# Mutational analysis of a minibinder against a DUF86 domain-containing protein

A binder at this site must cover aromatic and aliphatic side chains while accommodating the acidic and basic groups around them, which are costly to remove from water without a partner. The target is a DUF86 domain-containing protein from Alphaproteobacteria, and the binder is a 63-residue helical miniprotein.

Target sequence: MPSSNPKQRYKDIIKSISDIYDDLSDMKFEDLLKDGKTFRSVVYSLQTISEAAVKLGYHAEEHASNVDWRSIRGFGNISRHDYGEVSPVIIWETVHNDLPILVTECQNIIEKLENSPNPDGSNPIKGKL

Starting binder sequence: NKEEARMILSKLYKAEEFVKKQEEKMEDGDIDDDELRLYFRVRRVVNSPEFKRAKAHAEAAVA

Modelled complex:
Amino acid sequence: MPSSNPKQRYKDIIKSISDIYDDLSDMKFEDLLKDGKTFRSVVYSLQTISEAAVKLGYHAEEHASNVDWRSIRGFGNISRHDYGEVSPVIIWETVHNDLPILVTECQNIIEKLENSPNPDGSNPIKGKL
Amino acid sequence: NKEEARMILSKLYKAEEFVKKQEEKMEDGDIDDDELRLYFRVRRVVNSPEFKRAKAHAEAAVA
């Protein structure tokens, strides 16, 4: 069921990205490859982002069509058996190539929602729950 | 140390092997959309300056 407060879901994503940036700080790629604690913390934050994107449902595609939301929702699969040997590489790529546009687009969506008749992101015109 | 460097190299070599394996699947027409998306993500890192520097550093440390 889609979230009843899409704006809060976008805020949850932004917070989780901030946590990832704090965890990684000034780490180099090779530092991540040998730091299992940081790796697991970043994976957890990516899973949180994935869950928020799932709760958003199609609201996300409607409000930011330039974000690959299918890929974002897939963050929860990074530790799957098929990805296990390359998981740190995928995490590094995700953090540096996906998260910057995601945080920007979530900020843009929140700003637009705050300037609309339904600032929490619900759609009262359709009467949906 | 050498043990950390060997662990790093193992992960770097596995990423390179993954890219080569996926390229073979692409040539054979055996790759699906999800596999192709993952291939490009891993390839981007394998070709990056960060990956190349990490590999050179780890190789020097095990020499």
């Amino acid at each position: 069921m889609p979230s009843s407060n899409p704006k809060q879901r976008y805020k949850d994503i932004i917070k989780s990205i901030s946590d990832i940036y704090d965890d990684l700080s000034d780490m180099k790629f090779e530092d991540l490859l040998k730091d299992g604690k940081t790796f697991r913390s970043v994976v957890y934050s990516l899973q949180t982002i994935s869950e928020a994107a799932v709760k958003l449902g199609y609201h996300a595609e409607e409000h930011a069509s330039n974000v690959d939301w299918r890929s974002i929702r897939g963050f929860g699969n990074i530790s799957r058996h098929d990805y296990g040997e390359v998981s740190p590489v995928i995490i590094w790529e995700t953090v540096h190539n996906d998260l910057p546009i995601l945080v920007t687009e979530c900020q843009n969506i929140i700003e637009k929602l705050e300037n609309s008749p339904n600032p929490d992101g619900s759609n009262p015109i359709k009467g949906k729950l | 140390n050498k043990e950390e460097a060997r662990m790093i190299l193992s992960k770097l070599y596995k990423a390179e092997e993954f890219v080569k394996k996926q390229e073979e699947k692409m040539e054979d027409g055996d790759i699906d959309d999800d596999e192709l998306r993952l291939y490009f993500r891993v390839r981007r890192v394998v070709n990056s300056p960060e990956f190349k520097r990490a590999k050179a550093h780890a190789e020097a440390a095990v020499a």

All structures and binding effects come from a model's assessment of the interface, not from measurement. Each trial mutates the binder's parent sequence, meaning the best design up to that point, and is compared with it.

## The polar rim

Trial 1 introduces p.Lys14Met in helix 1, where the lysine rests against target Glu85. Predicted binding is unchanged, and the parent sequence stays. Methionine makes the same contact, suggesting that a positive charge matters little here.

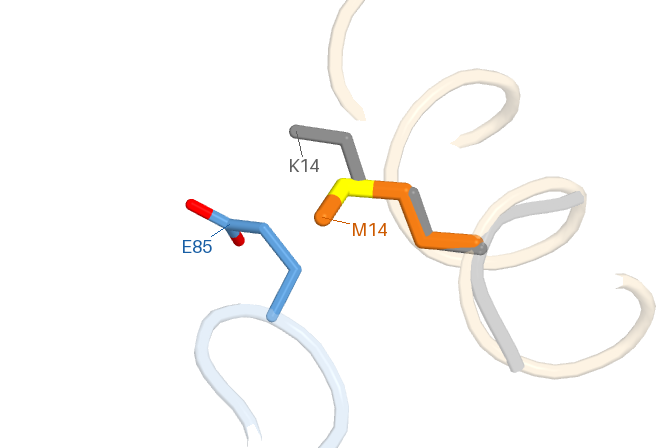
Binder p.Lys14Met is shown beside target Glu85, with the old side chain gray, the new one orange and the target blue. The close-ups each come from a single predicted structure, whose polar contacts are dashed; some don't hold up in repeat predictions, and the text doesn't count them.

Trial 2 combines p.Lys14Asn, beside target Glu85, with p.Arg41Lys in helix 2. The arginine forms salt bridges with target Glu93 and Asp98 and a hydrogen bond with target Thr94. Predicted binding is stronger, and both mutations enter the parent sequence. The new residues preserve these interactions, and binder Glu50 gains contact with target Phe29. A subtle change in fit may be responsible, but neither mutation can be credited alone.

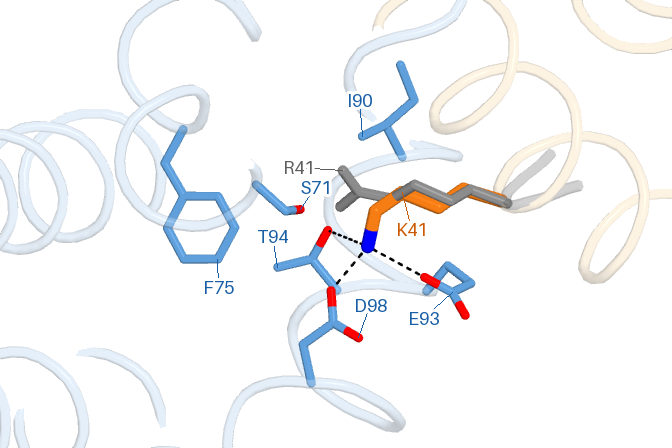
Binder p.Arg41Lys is shown with target Glu93, Thr94, Asp98 and their neighbors.

## The Phe29 and Leu33 patch of the target

In trial 3, p.Ala54Gln replaces a helix 3 alanine lying against target Phe29 and Glu30. The mutation is predicted to be severely damaging and is discarded. Glutamine only grazes those residues, and binder Lys11 loses its hydrogen bond to the target Leu33 backbone. The longer side chain probably displaces the binder.

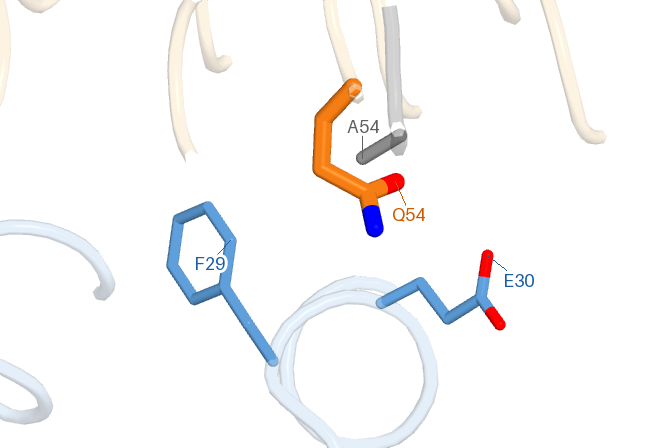
Binder p.Ala54Gln appears beside target Phe29 and Glu30.

Trial 4 pairs p.Ala15Trp with p.Arg44Ala. The original alanine lightly contacts target Val86 and Val89, while the arginine pairs with target Glu93 and hydrogen-bonds to target Asn97. By the model, this variant is far less likely to bind, and it is dropped. No reliable bound arrangement emerges, so crowding by tryptophan and loss of the arginine's contacts remain conjectural causes.

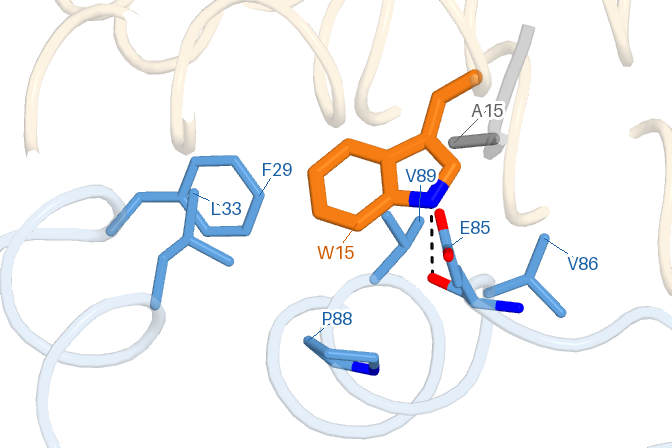
Binder p.Ala15Trp is drawn with target residues including Phe29, Val86 and Val89.

Trial 5 tests p.Lys11Arg, at a lysine that lies along target Leu33 and hydrogen-bonds to its backbone. The mutation is predicted to be tolerated, but is not retained. Arginine keeps the hydrogen bond, touches target Pro88 and pairs with target Glu85, while binder His57 loses its hydrogen bond to target Glu30. These changes may offset one another.

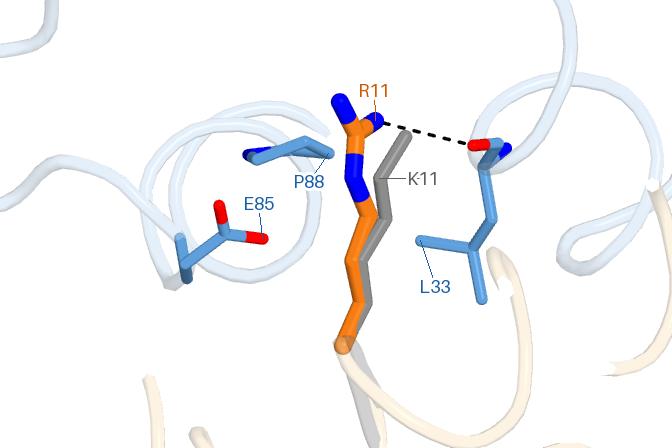
Binder p.Lys11Arg is shown with target Leu33, Glu85 and Pro88.

Trial 6 combines p.Phe18Leu, p.Val45Phe and p.His57Phe. Binder Phe18 contacts target Val86, binder Val45 sits among target Phe29, Val89, Trp92 and Glu93, and the histidine bonds to target Glu30. Predicted binding is much weaker, so the parent sequence stands. Binder Phe45 keeps the valine's neighbors, but the leucine merely brushes target Tyr83 and binder Phe57 has no lasting partner. Helix 1 loses contacts with target Leu33 and Lys34, possibly because bulk at position 45 wedges the surfaces apart.

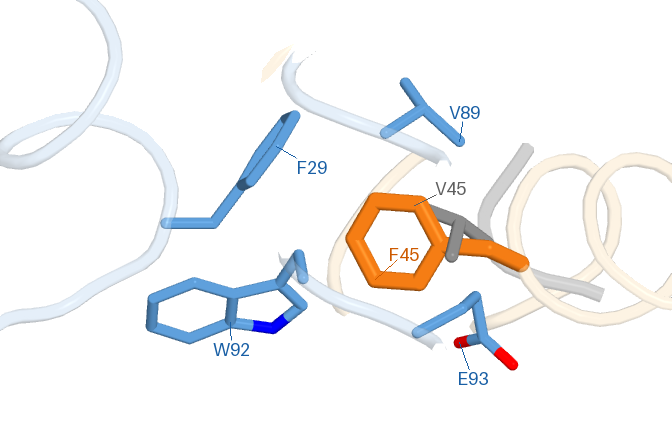
Binder p.Val45Phe appears among target Phe29, Val89, Trp92 and Glu93.

Trial 7 introduces p.Ala54Met at the alanine beside target Phe29 and Glu30. The variant is expected to be a much weaker binder and is set aside. Methionine maintains the local contacts, yet binder Leu12 separates from target Phe29 and Leu33. Since polar glutamine also disturbs helix 1, size is the likelier problem than polarity.

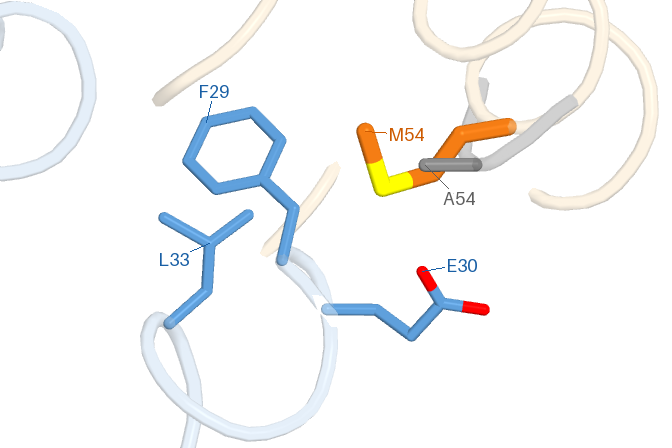
Binder p.Ala54Met is drawn with target Phe29, Glu30 and Leu33.

## Binder helix 2 and its surroundings

Trial 8 joins p.Asp34Val to p.Glu50Lys. The aspartate pairs with target Arg70, and the glutamate lies against target Phe29. Predicted binding is reduced, and neither is kept. Valine has no steady partner, although binder Asp33 takes over the salt bridge, and the new lysine reaches target Phe29 and Trp92. Polar contacts lost elsewhere, including that between binder Lys41 and target Glu93, may explain the decline.

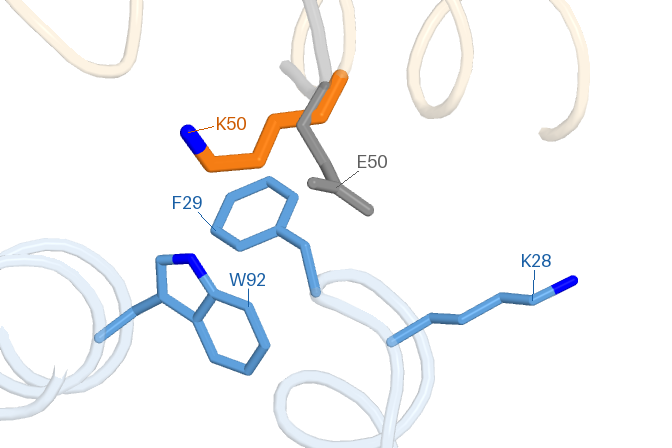
Binder p.Glu50Lys is shown with target Lys28, Phe29 and Trp92.

Trial 9 comprises p.Asn14Asp beside target Glu85, p.Leu38Phe against target Tyr83 and Ile90, and p.Val45Asp among target Phe29, Val89, Trp92 and Glu93. The set is predicted to be highly damaging and is rejected. The model cannot place this variant with confidence. Burying aspartate among nonpolar groups and near a glutamate is plausibly costly, though the other mutations may contribute.

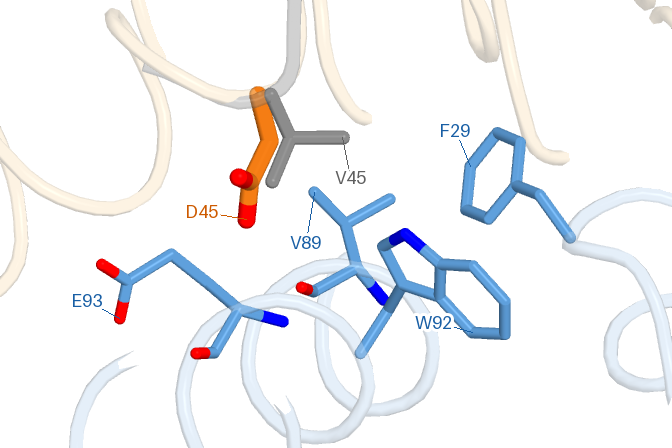
Binder p.Val45Asp, overlaid on the parent sequence's pose, is shown with target Phe29, Val89, Trp92 and Glu93.

In trial 10, p.Phe40Gly removes a ring that has no persistent target contact. The mutation is predicted to be advantageous and joins the parent sequence. Glycine likewise has no partner, and binder Arg44 loses its hydrogen bond to target Asn97. The contacts do not explain the gain.

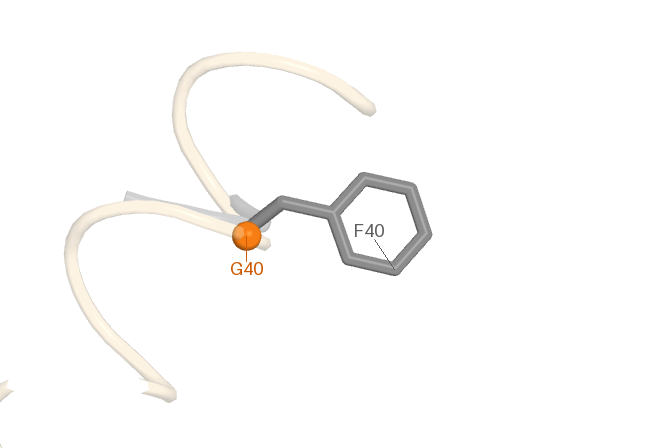
Binder p.Phe40Gly is shown with no target residue near enough to draw.

Trial 11 tests p.Lys21Arg, at a helix 1 lysine without a steady partner. Predicted binding is essentially unchanged, and the parent sequence remains. Arginine forms a salt bridge with target Glu85, which may be too exposed to water to add much.

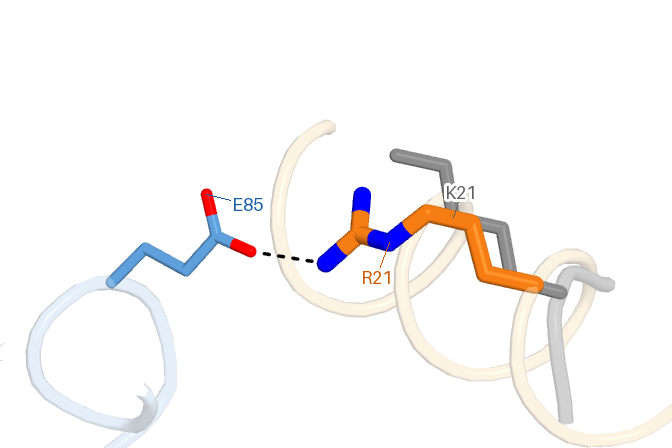
Binder p.Lys21Arg appears beside target Glu85.

## The nonpolar center and its borders

Trial 12 combines p.Val45Ala and p.Glu50Leu. Both original residues touch target Phe29, and the valine also meets target Val89 and Glu93. Predicted binding is sharply reduced, and the pair is discarded. Alanine reaches only target Glu93, while leucine lies against target Phe29 and Trp92. The added contact at the edge probably cannot compensate for an underfilled center.

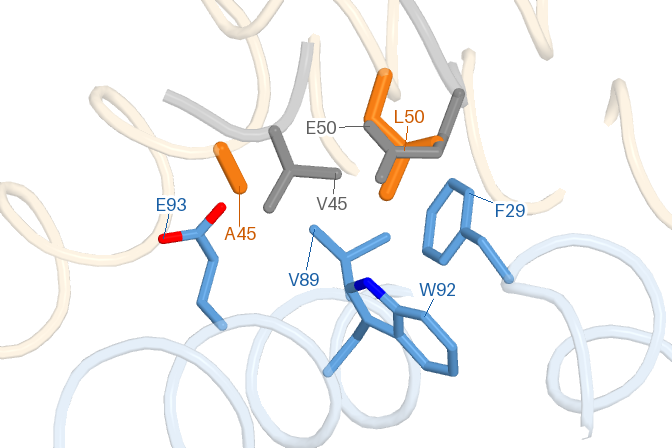
Binder p.Val45Ala and p.Glu50Leu are drawn with target Phe29, Val89, Trp92 and Glu93.

In trial 13, p.Ala15Leu enlarges the alanine that skims target Val86 and Val89. The model makes binding far less likely, so alanine stays. Leucine contacts target Glu85, Val86 and Val89, but binder Ile8, Lys11 and Leu12 lose interactions with target Leu33. The extra volume appears to lever helix 1 out of place.

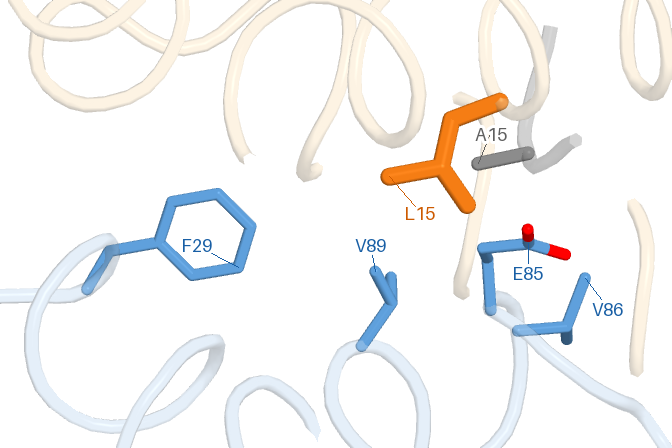
Binder p.Ala15Leu is shown with target Phe29, Glu85, Val86 and Val89.

Trial 14 brings together p.Lys21Arg, p.Glu27Lys and p.Leu38Ala. Of the original residues, only the leucine steadily engages the target, at Tyr83 and Ile90. Predicted binding is improved, and all three pass into the parent sequence. Alanine retains only target Tyr83, and neither new basic residue finds a lasting partner. The contacts offer no clear explanation, although reduced bulk or a more positive net charge might help.

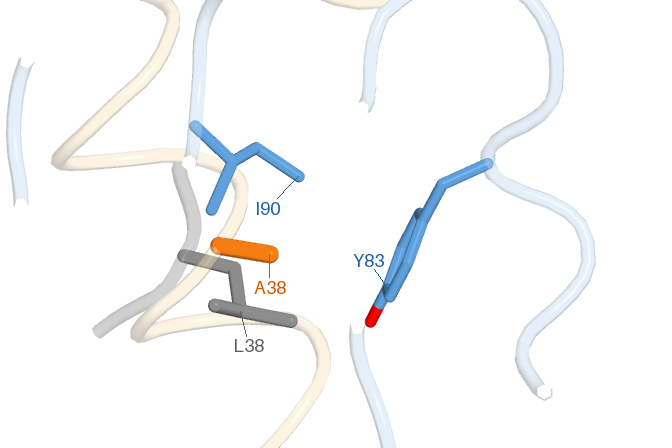
Binder p.Leu38Ala appears with target Tyr83 and Ile90.

Trial 15 applies p.Asn14Lys beside target Glu85, p.Glu24Lys at a position without stable contacts, and p.Lys41Arg against target Glu93, Thr94 and Asp98. The set is predicted to be tolerated, and the parent sequence is kept. The local contacts persist, and arginine adds a hydrogen bond to target Ser71. Either basic residue therefore seems to suit position 41 in this background.

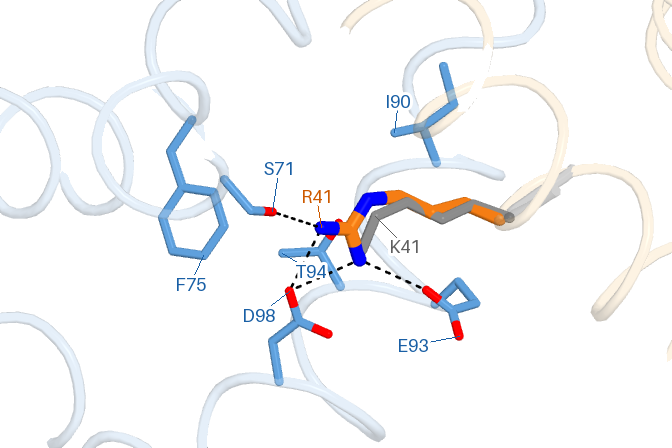
Binder p.Lys41Arg is drawn with target residues including Ser71, Glu93, Thr94 and Asp98.

## The contact face of binder helix 1

Trial 16 pairs p.Ala15Phe, near target Val86 and Val89, with p.Phe18Arg, at a ring resting on target Tyr83 and Val86. A far weaker binder is expected, and the variant is dropped. Binder Phe15 spreads across target Phe29, Leu33, Glu85, Val86 and Val89, and arginine meets target Asp82 and Val86. However, binder Ile8, Lys11 and Leu12 lose packing contacts, again suggesting that bulk at position 15 displaces its neighbors.

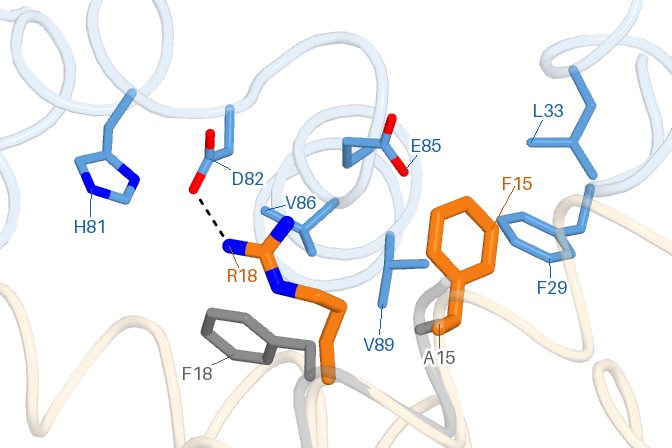
Binder p.Ala15Phe and p.Phe18Arg are shown with target residues including Phe29, Leu33, Asp82 and Val86.

Trial 17 combines p.Glu4Arg, p.Lys11Glu and p.Leu12Lys. The original residues respectively pair with target Lys34, bond to the target Leu33 backbone, and cover target Phe29 and Leu33. Predicted binding is greatly reduced, and none is retained. Arginine now touches target Glu30, glutamate lies against target Phe29 and Val89, and lysine has no steady contact. Glutamate cannot donate the former hydrogen bond, and charged groups probably cover this nonpolar patch poorly.

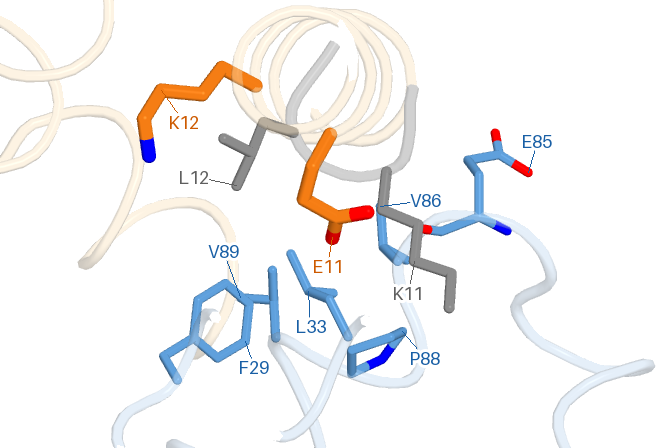
Binder p.Lys11Glu and p.Leu12Lys appear with target Phe29, Leu33, Val89 and nearby residues.

## The flanks of binder helices 2 and 3

Trial 18 introduces p.Asp33Asn and p.Arg44Glu, at residues that form salt bridges with target Arg70 and Glu93, respectively. Predicted binding is about the same, leaving the parent sequence in place. Asparagine has no lasting partner, and glutamate only grazes target Glu93 and Asn97. These peripheral ion pairs appear dispensable.

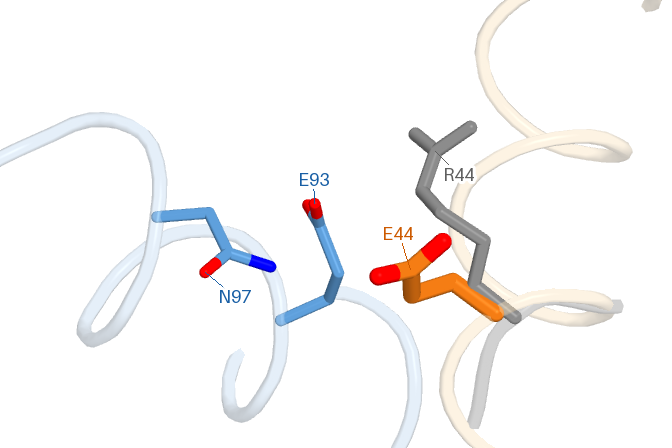
Binder p.Arg44Glu is drawn beside target Glu93 and Asn97.

Trial 19 comprises p.Arg37Leu, p.Phe51Leu and p.Ala54Pro. The arginine pairs with target Asp68, touches target Ser71 and lies near the like-charged target Arg70. The phenylalanine and alanine meet target Phe29 and Glu30, respectively. The combination is predicted to be strongly damaging and is not adopted. Binder Leu37 contacts target Ser71, Gly74 and Ile78, but positions 51 and 54 disengage and helix 1 loses contacts. Proline may distort helix 3, although its effect cannot be separated from the loss of the ring and salt bridge.

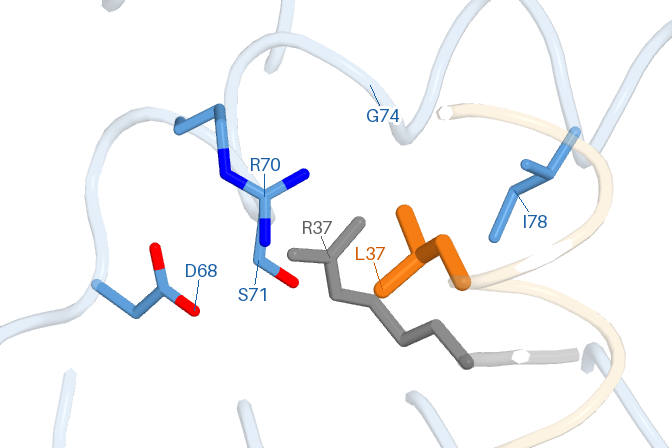
Binder p.Arg37Leu is shown with target Asp68, Arg70, Ser71, Gly74 and Ile78.

## The complete interface

The best design arises in trial 14 and carries p.Lys14Asn, p.Lys21Arg, p.Glu27Lys, p.Leu38Ala, p.Phe40Gly and p.Arg41Lys. Its predicted binding is much stronger than that of the starting design, and its interface is modelled with confidence.

Final binder sequence: NKEEARMILSKLYNAEEFVKRQEEKMKDGDIDDDELRAYGKVRRVVNSPEFKRAKAHAEAAVA

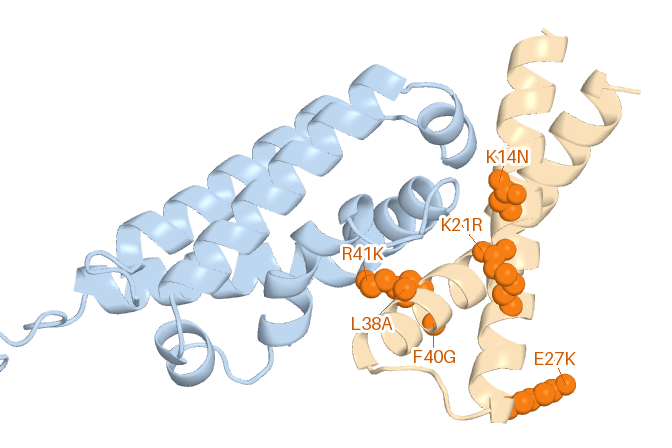
The final complex is shown with the target pale blue, the binder pale orange and side chains that differ from the start as orange spheres.

The predictions favor a closely fitted nonpolar face. Binder Ile8, Leu12 and Phe51 cover the target's Phe29 and Leu33 patch, binder Phe18 meets target Tyr83 and Val86, and binder Val42 and Val45 meet target Val89. Around this face, they favor a basic hydrogen-bond donor at binder position 11 for the target Leu33 backbone, and lysine or arginine at position 41 for target Glu93, Thr94 and Asp98. Alanine suffices at binder position 38, while positions 14, 21, 33 and 44 accept some variation.

The predictions argue against enlarging binder Ala15 or Ala54, since local contacts come at the expense of helix 1's hold on the target. They also disfavor a larger, smaller or charged replacement for binder Val45, and charge at position 12, although that evidence comes only from combined mutations. Overall, preserving the fit over target Phe29 and Leu33 appears to matter more than adding salt bridges at the rim.